Student: A loop tyrosine sits at the heart of this site on the PknH-like extracellular domain-containing protein from Micrococcales, and a 63-residue helical minibinder is modelled against it.

The target is: MRRTAAATGAALLAGALALTACSSGDDAESTETVTETATTSPSESPTATPTSEPAEPSEPAGPTESDTSAPPAPAPPTTVTADTLLPPDVLGTADQPREETAGVTAWRLSEACDQVTPEAADMVTVSQGSGEFEEPVGLQQVAVFADSDAAATAADALAAAFGSCTAQEATAYVVEPLEVGAQGTGLATDYYGASTAGPLDEALGSYVALTRRGNAVVLTGYEGGEAQVGTARENTTALLDDAWQRLCGYDSAGC

The starting design is: SERARRLAQAQAVLAKFQKKLAELEEQAANGKSEKTRALAQELMVFIEKSIRNTQQLIRELQQ

Modelled complex:
């Protein structure tokens, strides 16, 4: 017989070594992840938006529009409409569970990042996926603001939160500009630090991305699961572009 | 101390990869769906490459 015993015993030797590491790891991982969920550090002051360079734009750039009476453009919508949400066969597959939750809430970022709740007039969060082992859950958050200046400020604040993530142990965070819409910004996460010894695109991790259109800001990405960062970027950017196109009703130029 | 810091970092990275590989091996063998088992096998390829790269870095830092 069978002696698979040798192989099993040897494999469990690696498990026994992991037990040694697990006793040090006992401290670490699962507990920290869960503990971080209860993050009671609600707001850091620097979420404020001091992006105003004391620039020199003393231009009397003209508010000429108020003089001529074209009919005023319709005010942009201040609610999230259903057609802005990514369809089930885009955000995931149609047989996966999907949740759409209305209500202003924090942008869904890692607990390692500053937590930012937009000052939005309306917001919807969509998640779709089984959440089973390593299967990613698709995520879209759409926030709509009173006007495009408020949305631009909120997009800046979210991009700053992308830049705020604190590397812990091996995890690395990389912020990237994206050529999708206004203020397009991506955040790559390298979960295991493979980028210290190889290219970022081959690391296992995740990607989230934001853009703005008019008075709306959208975040897309995947929660849970792991992919090569390069693939995650491509997939997340495709979601972002689709989501951006669906926001045309918030653009002053319209659809 | 720079070498020592980099060595400690690389060893922490390796330990995380080895833990993840064990989880993927379990799912490749015993995952409840064909999709899950196939995904685990695919991720194992990437993790094993990262392990080799990290082990090489550790060897270089120990010299």
């Amino acid at each position: 017989m069978r002696r698979t015993a040798a192989a099993t015993g040897a494999a469990l030797l690696a498990g026994a070594l992991a037990l040694t590491a697990c006793s040090s790891g006992d401290d670490a991982e699962s507990t920290e992840t869960v503990t971080e969920t209860a993050t009671t550090s609600p707001s850091e002051s620097p979420t404020a938006t001091p992006t105003s360079e004391p620039a020199e734009p003393s231009e009397p750039a003209g508010p000429t529009e108020s003089d001529t009476s074209a009919p005023p453009a319709p005010a942009p919508p201040t609610t999230v409409t259903a057609d802005t949400l990514l369809p089930p066969d885009v955000l995931g597959t149609a047989d996966q569970p999907r949740e759409e939750t209305a209500g202003v809430t924090a942008w869904r970022l890692s607990e390692a990042c500053d937590q930012v709740t937009p000052e939005a007039a309306d917001m919807v969060t969509v998640s779709q996926g089984s959440g089973e082992f390593e299967e990613p859950v698709g995520l879209q958050q759409v926030a709509v603001f009173a006007d495009s200046d408020a949305a631009a400020t909120a997009a800046d604040a979210l991009a700053a939160a992308f830049g705020s993530c604190t590397a812990q142990e091996a995890t690395a965070y990389v912020v990237e500009p994206l050529e999708v819409g206004a203020q397009g910004t991506g955040l790559a996460t390298d979960y295991y630090g493979a980028s210290t010894a190889g290219p970022l695109d081959e690391a296992l991790g995740s990607y989230v991305a934001l853009t703005r259109r008019g008075n709306a800001v959208v975040l897309t990405g995947y929660e849970g699961g792991e992919a090569q960062v390069g693939t995650a970027r491509e997939n997340t950017t495709a979601l972002l572009d689709d989501a951006w196109q669906r926001l045309c009703g918030y653009d002053s130029a319209g659809c | 101390s720079e070498r020592a810091r980099r060595l400690a970092q690389a060893q922490a990275v390796l330990a995380k990869f080895q833990k993840k590989l064990a989880e993927l091996e379990e799912q490749a063998a015993n995952g409840k769906s064909e999709k899950t088992r196939a995904l685990a096998q695919e991720l194992m390829v990437f993790i094993e490459k990262s392990i080799r790269n990290t082990q090489q870095l550790i060897r270089e830092l120990q010299q």

How do they meet?

Tutor: That tyrosine is the target's Y192, and the binder's first helix rests K16, F17 and K20 on it. Both binder helices touch the target's F133, and binder lysines pair with the target's E134, E169, E202 and E226. Every structure and effect on binding described here comes from computation, not from experiment.

Student: What does F46→M, in the second helix, do?

Tutor: The calculation rates it about the same, so the starting design stays. The pose shifts, but methionine keeps phenylalanine's contacts with the target's L204 and Q228. The flexible chain also reaches the target's L12, to no evident benefit.

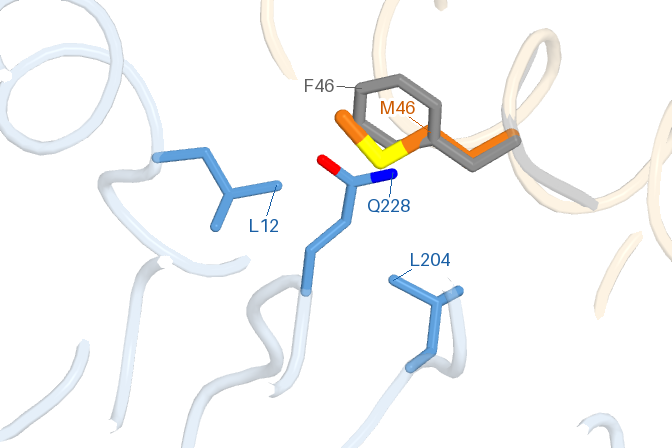
F46→M is shown near the target's L12, L204 and Q228, with the old side chain gray, the new one orange and target residues blue. Here and below, any dashes link polar atoms that lie close in one sampled model; the text counts only contacts that most of the models share.

Student: What about L43→E, on the same helix?

Tutor: It is disfavored by the calculation and dropped. Leucine lies against the target's E134 and L204, whereas the glutamate design cannot be placed reliably. An acid probably fits poorly between another acid and a hydrophobic side chain.

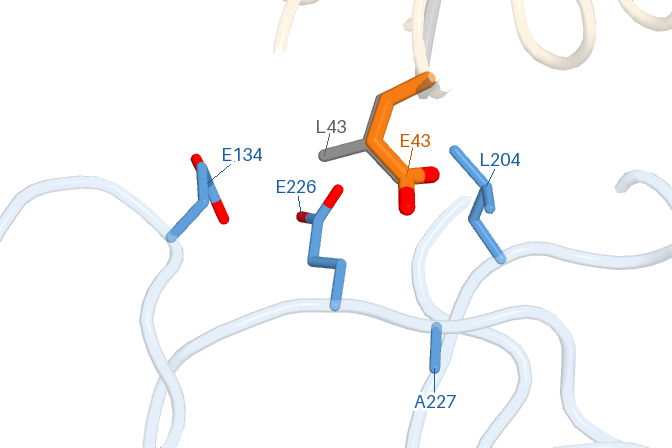
L43→E is shown with the target's E134, L204 and E226.

Student: And an acid one turn along, F46→D?

Tutor: That comes out about level and is not kept. Aspartate touches the target's Q228 but not L204. As the pose shifts, the binder's R6 gains a hydrogen bond to the backbone of the target's A197, while the binder's K49 loses its salt bridge to E202. Such gains and losses may cancel.

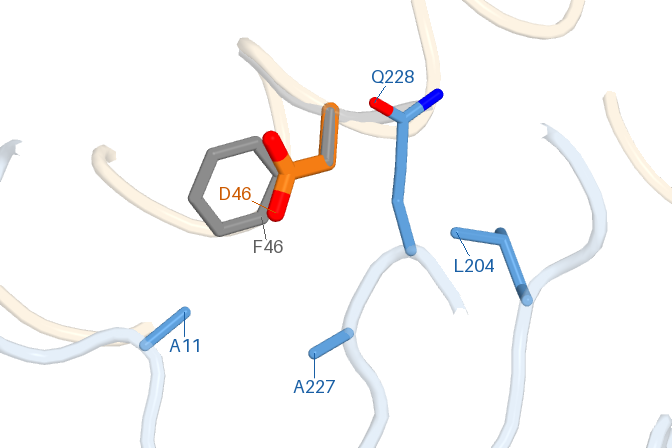
F46→D appears beside the target's L204, A227 and Q228.

Student: How does V13→S, in the first helix, fare?

Tutor: It is strongly favored by the calculation and becomes the best design so far. Valine rests against the target's A170 and G193; serine instead forms a hydrogen bond to the backbone of Y192. A small hydroxyl side chain can satisfy a backbone polar group as valine cannot, which plausibly explains the gain. The binder also resettles, bringing its L39 and A40 onto the target's F133 and its N53 onto A197.

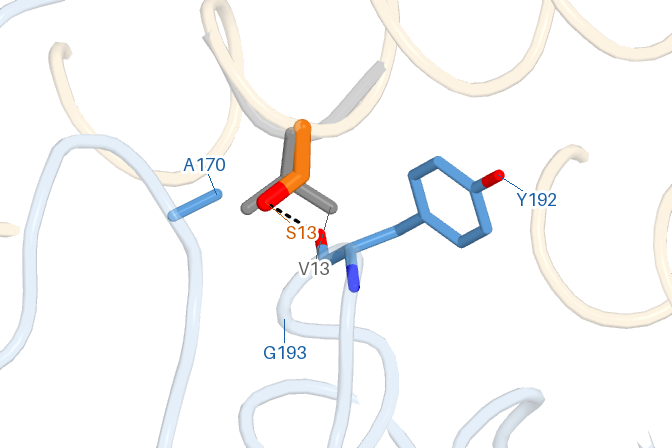
V13→S is shown with the target's A170, Y192 and G193.

Student: With that serine in place, what does L39→R do?

Tutor: The calculation has no real preference, so leucine stays. From the second helix, it contacts the target's F133, E134 and E135. Arginine trades those for a hydrogen bond to the backbone of the target's E226, in a shifted pose. It forms no salt bridge despite the acids nearby.

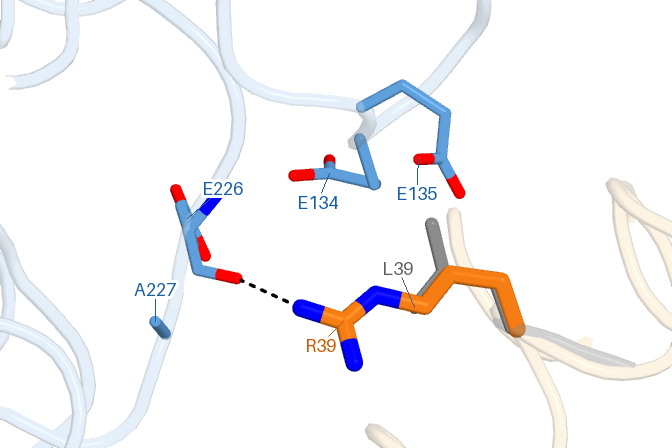
L39→R appears among the target's E134, E135 and E226.

Student: And an arginine in the first helix, Q11→R?

Tutor: It makes little difference and is left out. Although the pose moves, neither side chain keeps any lasting contact with the target.

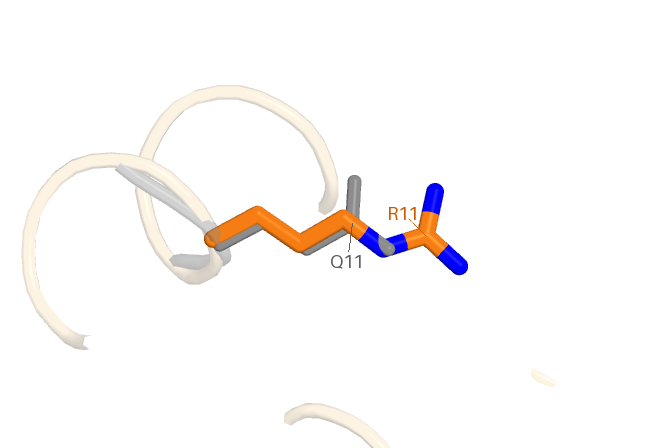
Q11→R is shown with no target residue close enough to draw.

Student: What happens with Q9→V?

Tutor: This design ties with the best design so far, so glutamine remains. It only grazes the target's A170 and T196 from the first helix, and valine grazes those and E169. There seems to be too little contact for the added hydrophobicity to count.

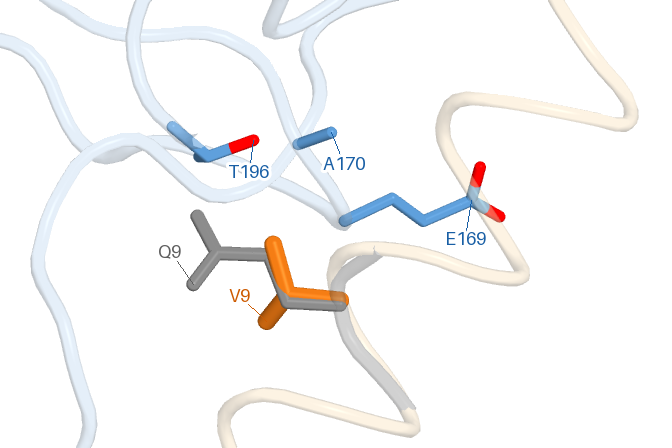
Q9→V is shown near the target's E169, A170 and T196.

Student: How about S13→Y?

Tutor: That is heavily disfavored by the calculation, and serine stays. The tyrosine design has no dependable pose, so its contacts are unknown. Presumably the ring is too large for the spot where serine meets the backbone of the target's Y192, and holds its hydroxyl too far out.

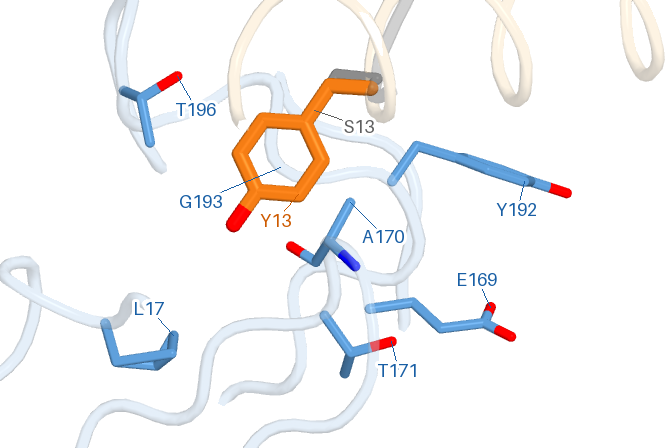
S13→Y appears with the target's A170, Y192 and G193.

Student: What does F46→L give?

Tutor: An essentially unchanged result, so it is not adopted. Leucine touches the target's L204 and Q228 just as phenylalanine does, suggesting that these contacts need no aromatic ring.

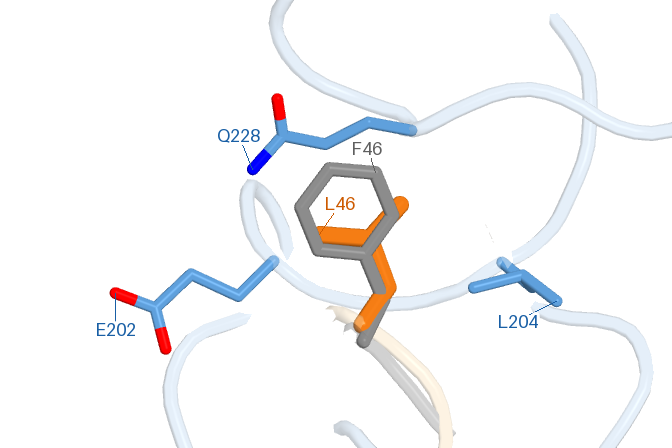
F46→L is shown beside the target's E202, L204 and Q228.

Student: And A12→I, in the first helix?

Tutor: This mutation is favored by the calculation and joins S13 in the best design so far. Alanine has no stable contact, while the larger isoleucine brushes the target's E169 and A170, and the pose shifts. It may help seat the helix, but such light contact does not fully explain the gain.

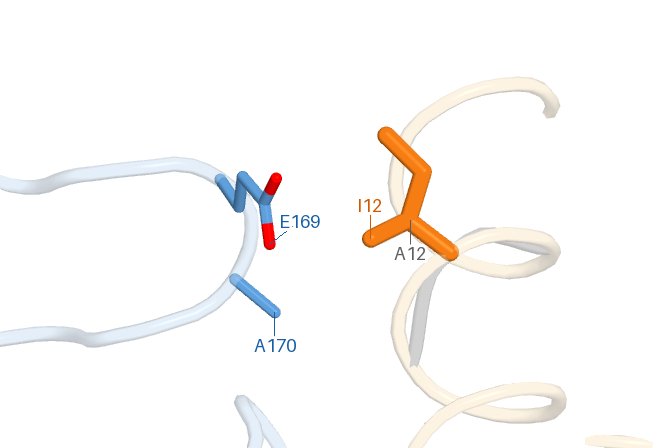
A12→I appears next to the target's E169 and A170.

Student: Further along that helix, what about L24→I?

Tutor: The calculation disfavors it, so leucine is retained. Isoleucine actually sits more firmly on the target's F133, which leucine only skims. Elsewhere, the binder's K16 gains a hydrogen bond to the backbone of the target's Y191, while the binder's I47 loses contact with Y192. That loss, or the poorer fit of a beta-branched residue in a helix, may outweigh the gains.

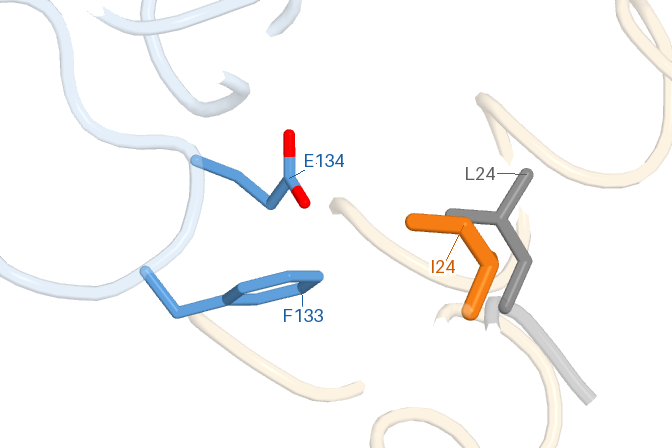
L24→I is shown with the target's F133 and E134.

Student: What comes of S50→P, in the second helix?

Tutor: It is favored by the calculation and carried forward with I12 and S13. Serine lightly touches the target's A194, and proline lightly touches A194 and E202. The binder's K49 now lies against the target's E202, and its L24 against F133. However, the binder's F46 leaves the target's L204, its I47 leaves Y192, and its E23 approaches the like-charged E134. Proline usually strains or bends a helix, so a useful change of shape is possible, but the contacts give no clear reason.

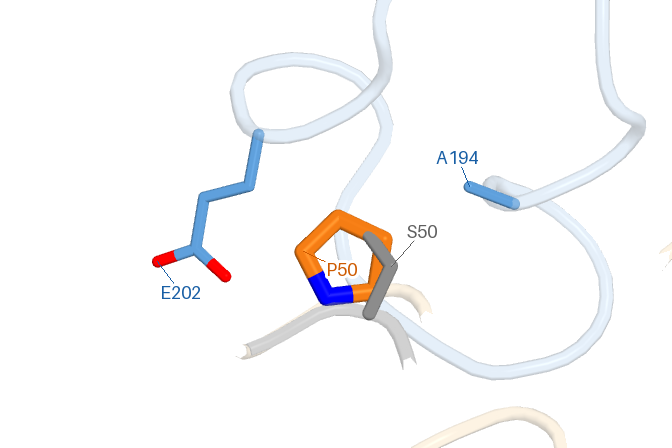
S50→P appears near the target's A194 and E202.

Student: How does T36→I, earlier in that helix, compare?

Tutor: It is neither favored nor disfavored, and threonine stays. Both side chains lean on the target's F133, so extra hydrophobicity apparently adds little. The binder's K35 also loses its packing against the target's E135.

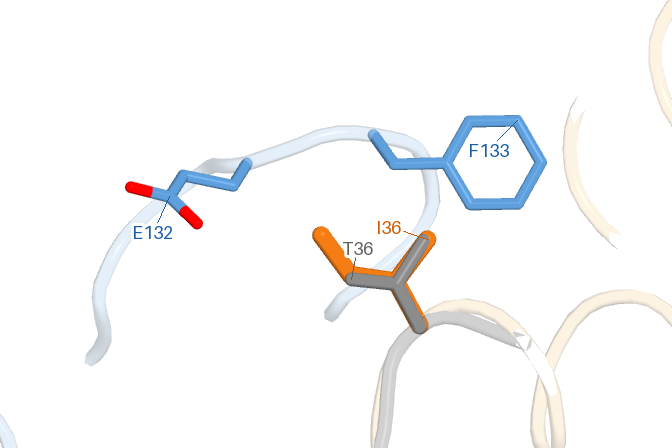
T36→I is shown beside the target's E132 and F133.

Student: What does Q11→R do in the present design?

Tutor: The calculation is again indifferent, and glutamine is kept. Neither residue engages the target steadily here either.

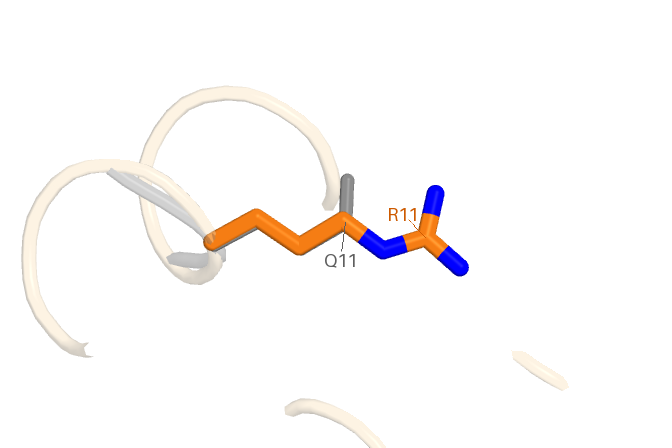
Q11→R appears without any target residue near enough to draw.

Student: And K35→L, in the second helix?

Tutor: The outcome is about even, so lysine stays. Its salt bridge with the target's E135 goes, but leucine still touches that residue and, in a shifted pose, reaches the target's A6 and A7. Meanwhile the binder's K16 swaps its salt bridge with the target's E169 for hydrogen bonds to that residue's backbone and to T171. The new contacts may offset the lost charge pairs.

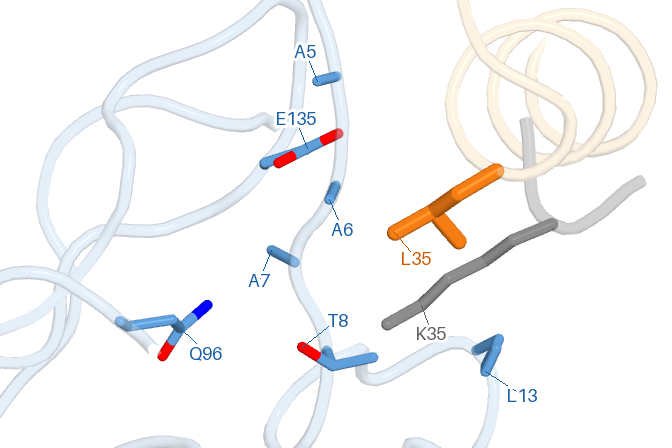
K35→L is shown with the target's A6, A7 and E135.

Student: What about F46→K?

Tutor: It is neutral in the calculation and is not taken up. Lysine contacts the target's Q228, as phenylalanine now does. The binder's K16 loses its salt bridge to the target's E169 without an evident net cost.

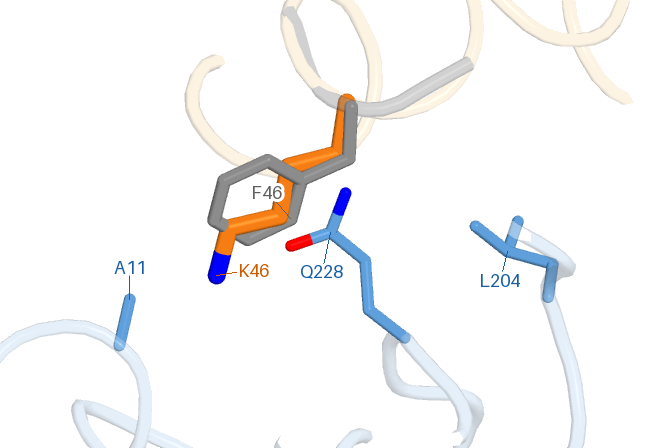
F46→K appears near the target's L204 and Q228.

Student: How does S13→T fare?

Tutor: The calculation rates the two alike, so serine remains. Threonine preserves the hydrogen bond to the backbone of the target's Y192 and also nestles against that residue. Because threonine is shaped much like valine, this suggests that the earlier gain owes more to the hydroxyl than to serine's smaller size.

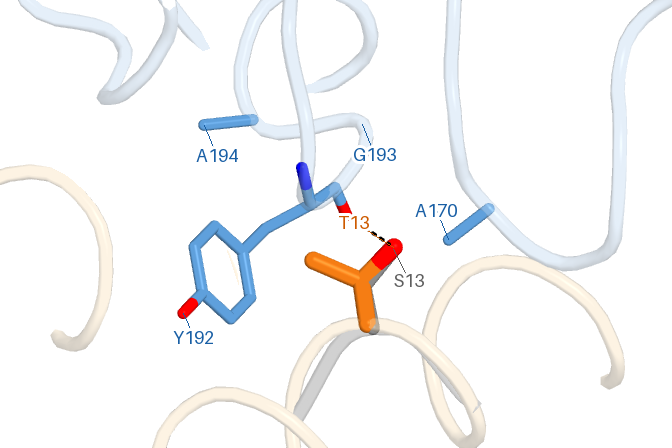
S13→T is shown with the target's A170, Y192, G193 and A194.

Student: Which design is best overall?

Tutor: The one carrying V13→S + A12→I + S50→P. It is strongly favored over the start, and its interface is predicted with confidence.

Its sequence is: SERARRLAQAQISLAKFQKKLAELEEQAANGKSEKTRALAQELMVFIEKPIRNTQQLIRELQQ

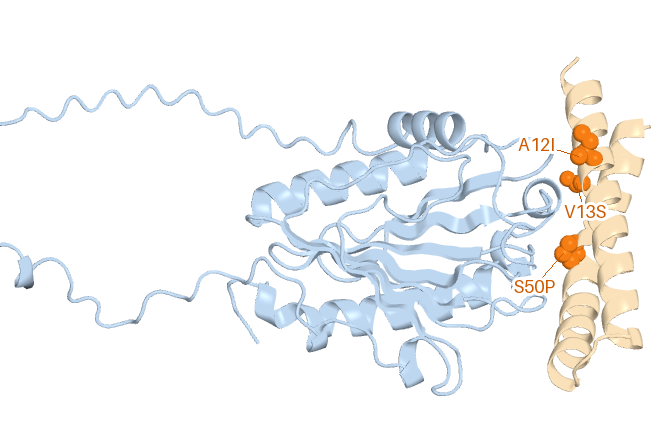
The whole final complex has the target in pale blue and the binder in pale orange, with the side chains from V13→S + A12→I + S50→P as orange spheres.

Student: So what does this target want from a binder?

Tutor: Above all, the predictions favor a small hydroxyl side chain, serine or threonine, at binder position 13, bonded to the backbone of the target's Y192. They also favor isoleucine at 12 and proline at 50, for less clear reasons.

In the modelled interface, the binder's K16, F17 and K20 cover Y192, and its L24, Q27 and T36 gather around the target's F133. Binder lysines 16, 20, 35 and 49 meet the target's glutamates, though the one at 35 is replaceable. The binder's L43, I47 and L57 supply hydrophobic contact with the target's E134, L204 and A197, respectively. Many of these positions are never mutated, so their roles rest on the structure alone.

Binder position 46 accepts hydrophobic and charged residues alike, and the mutations at 9, 11, 36 and 39 change little. The predictions favor keeping leucine at 24 and 43, and avoiding a bulky ring at 13, isoleucine at 24 and an acid at 43.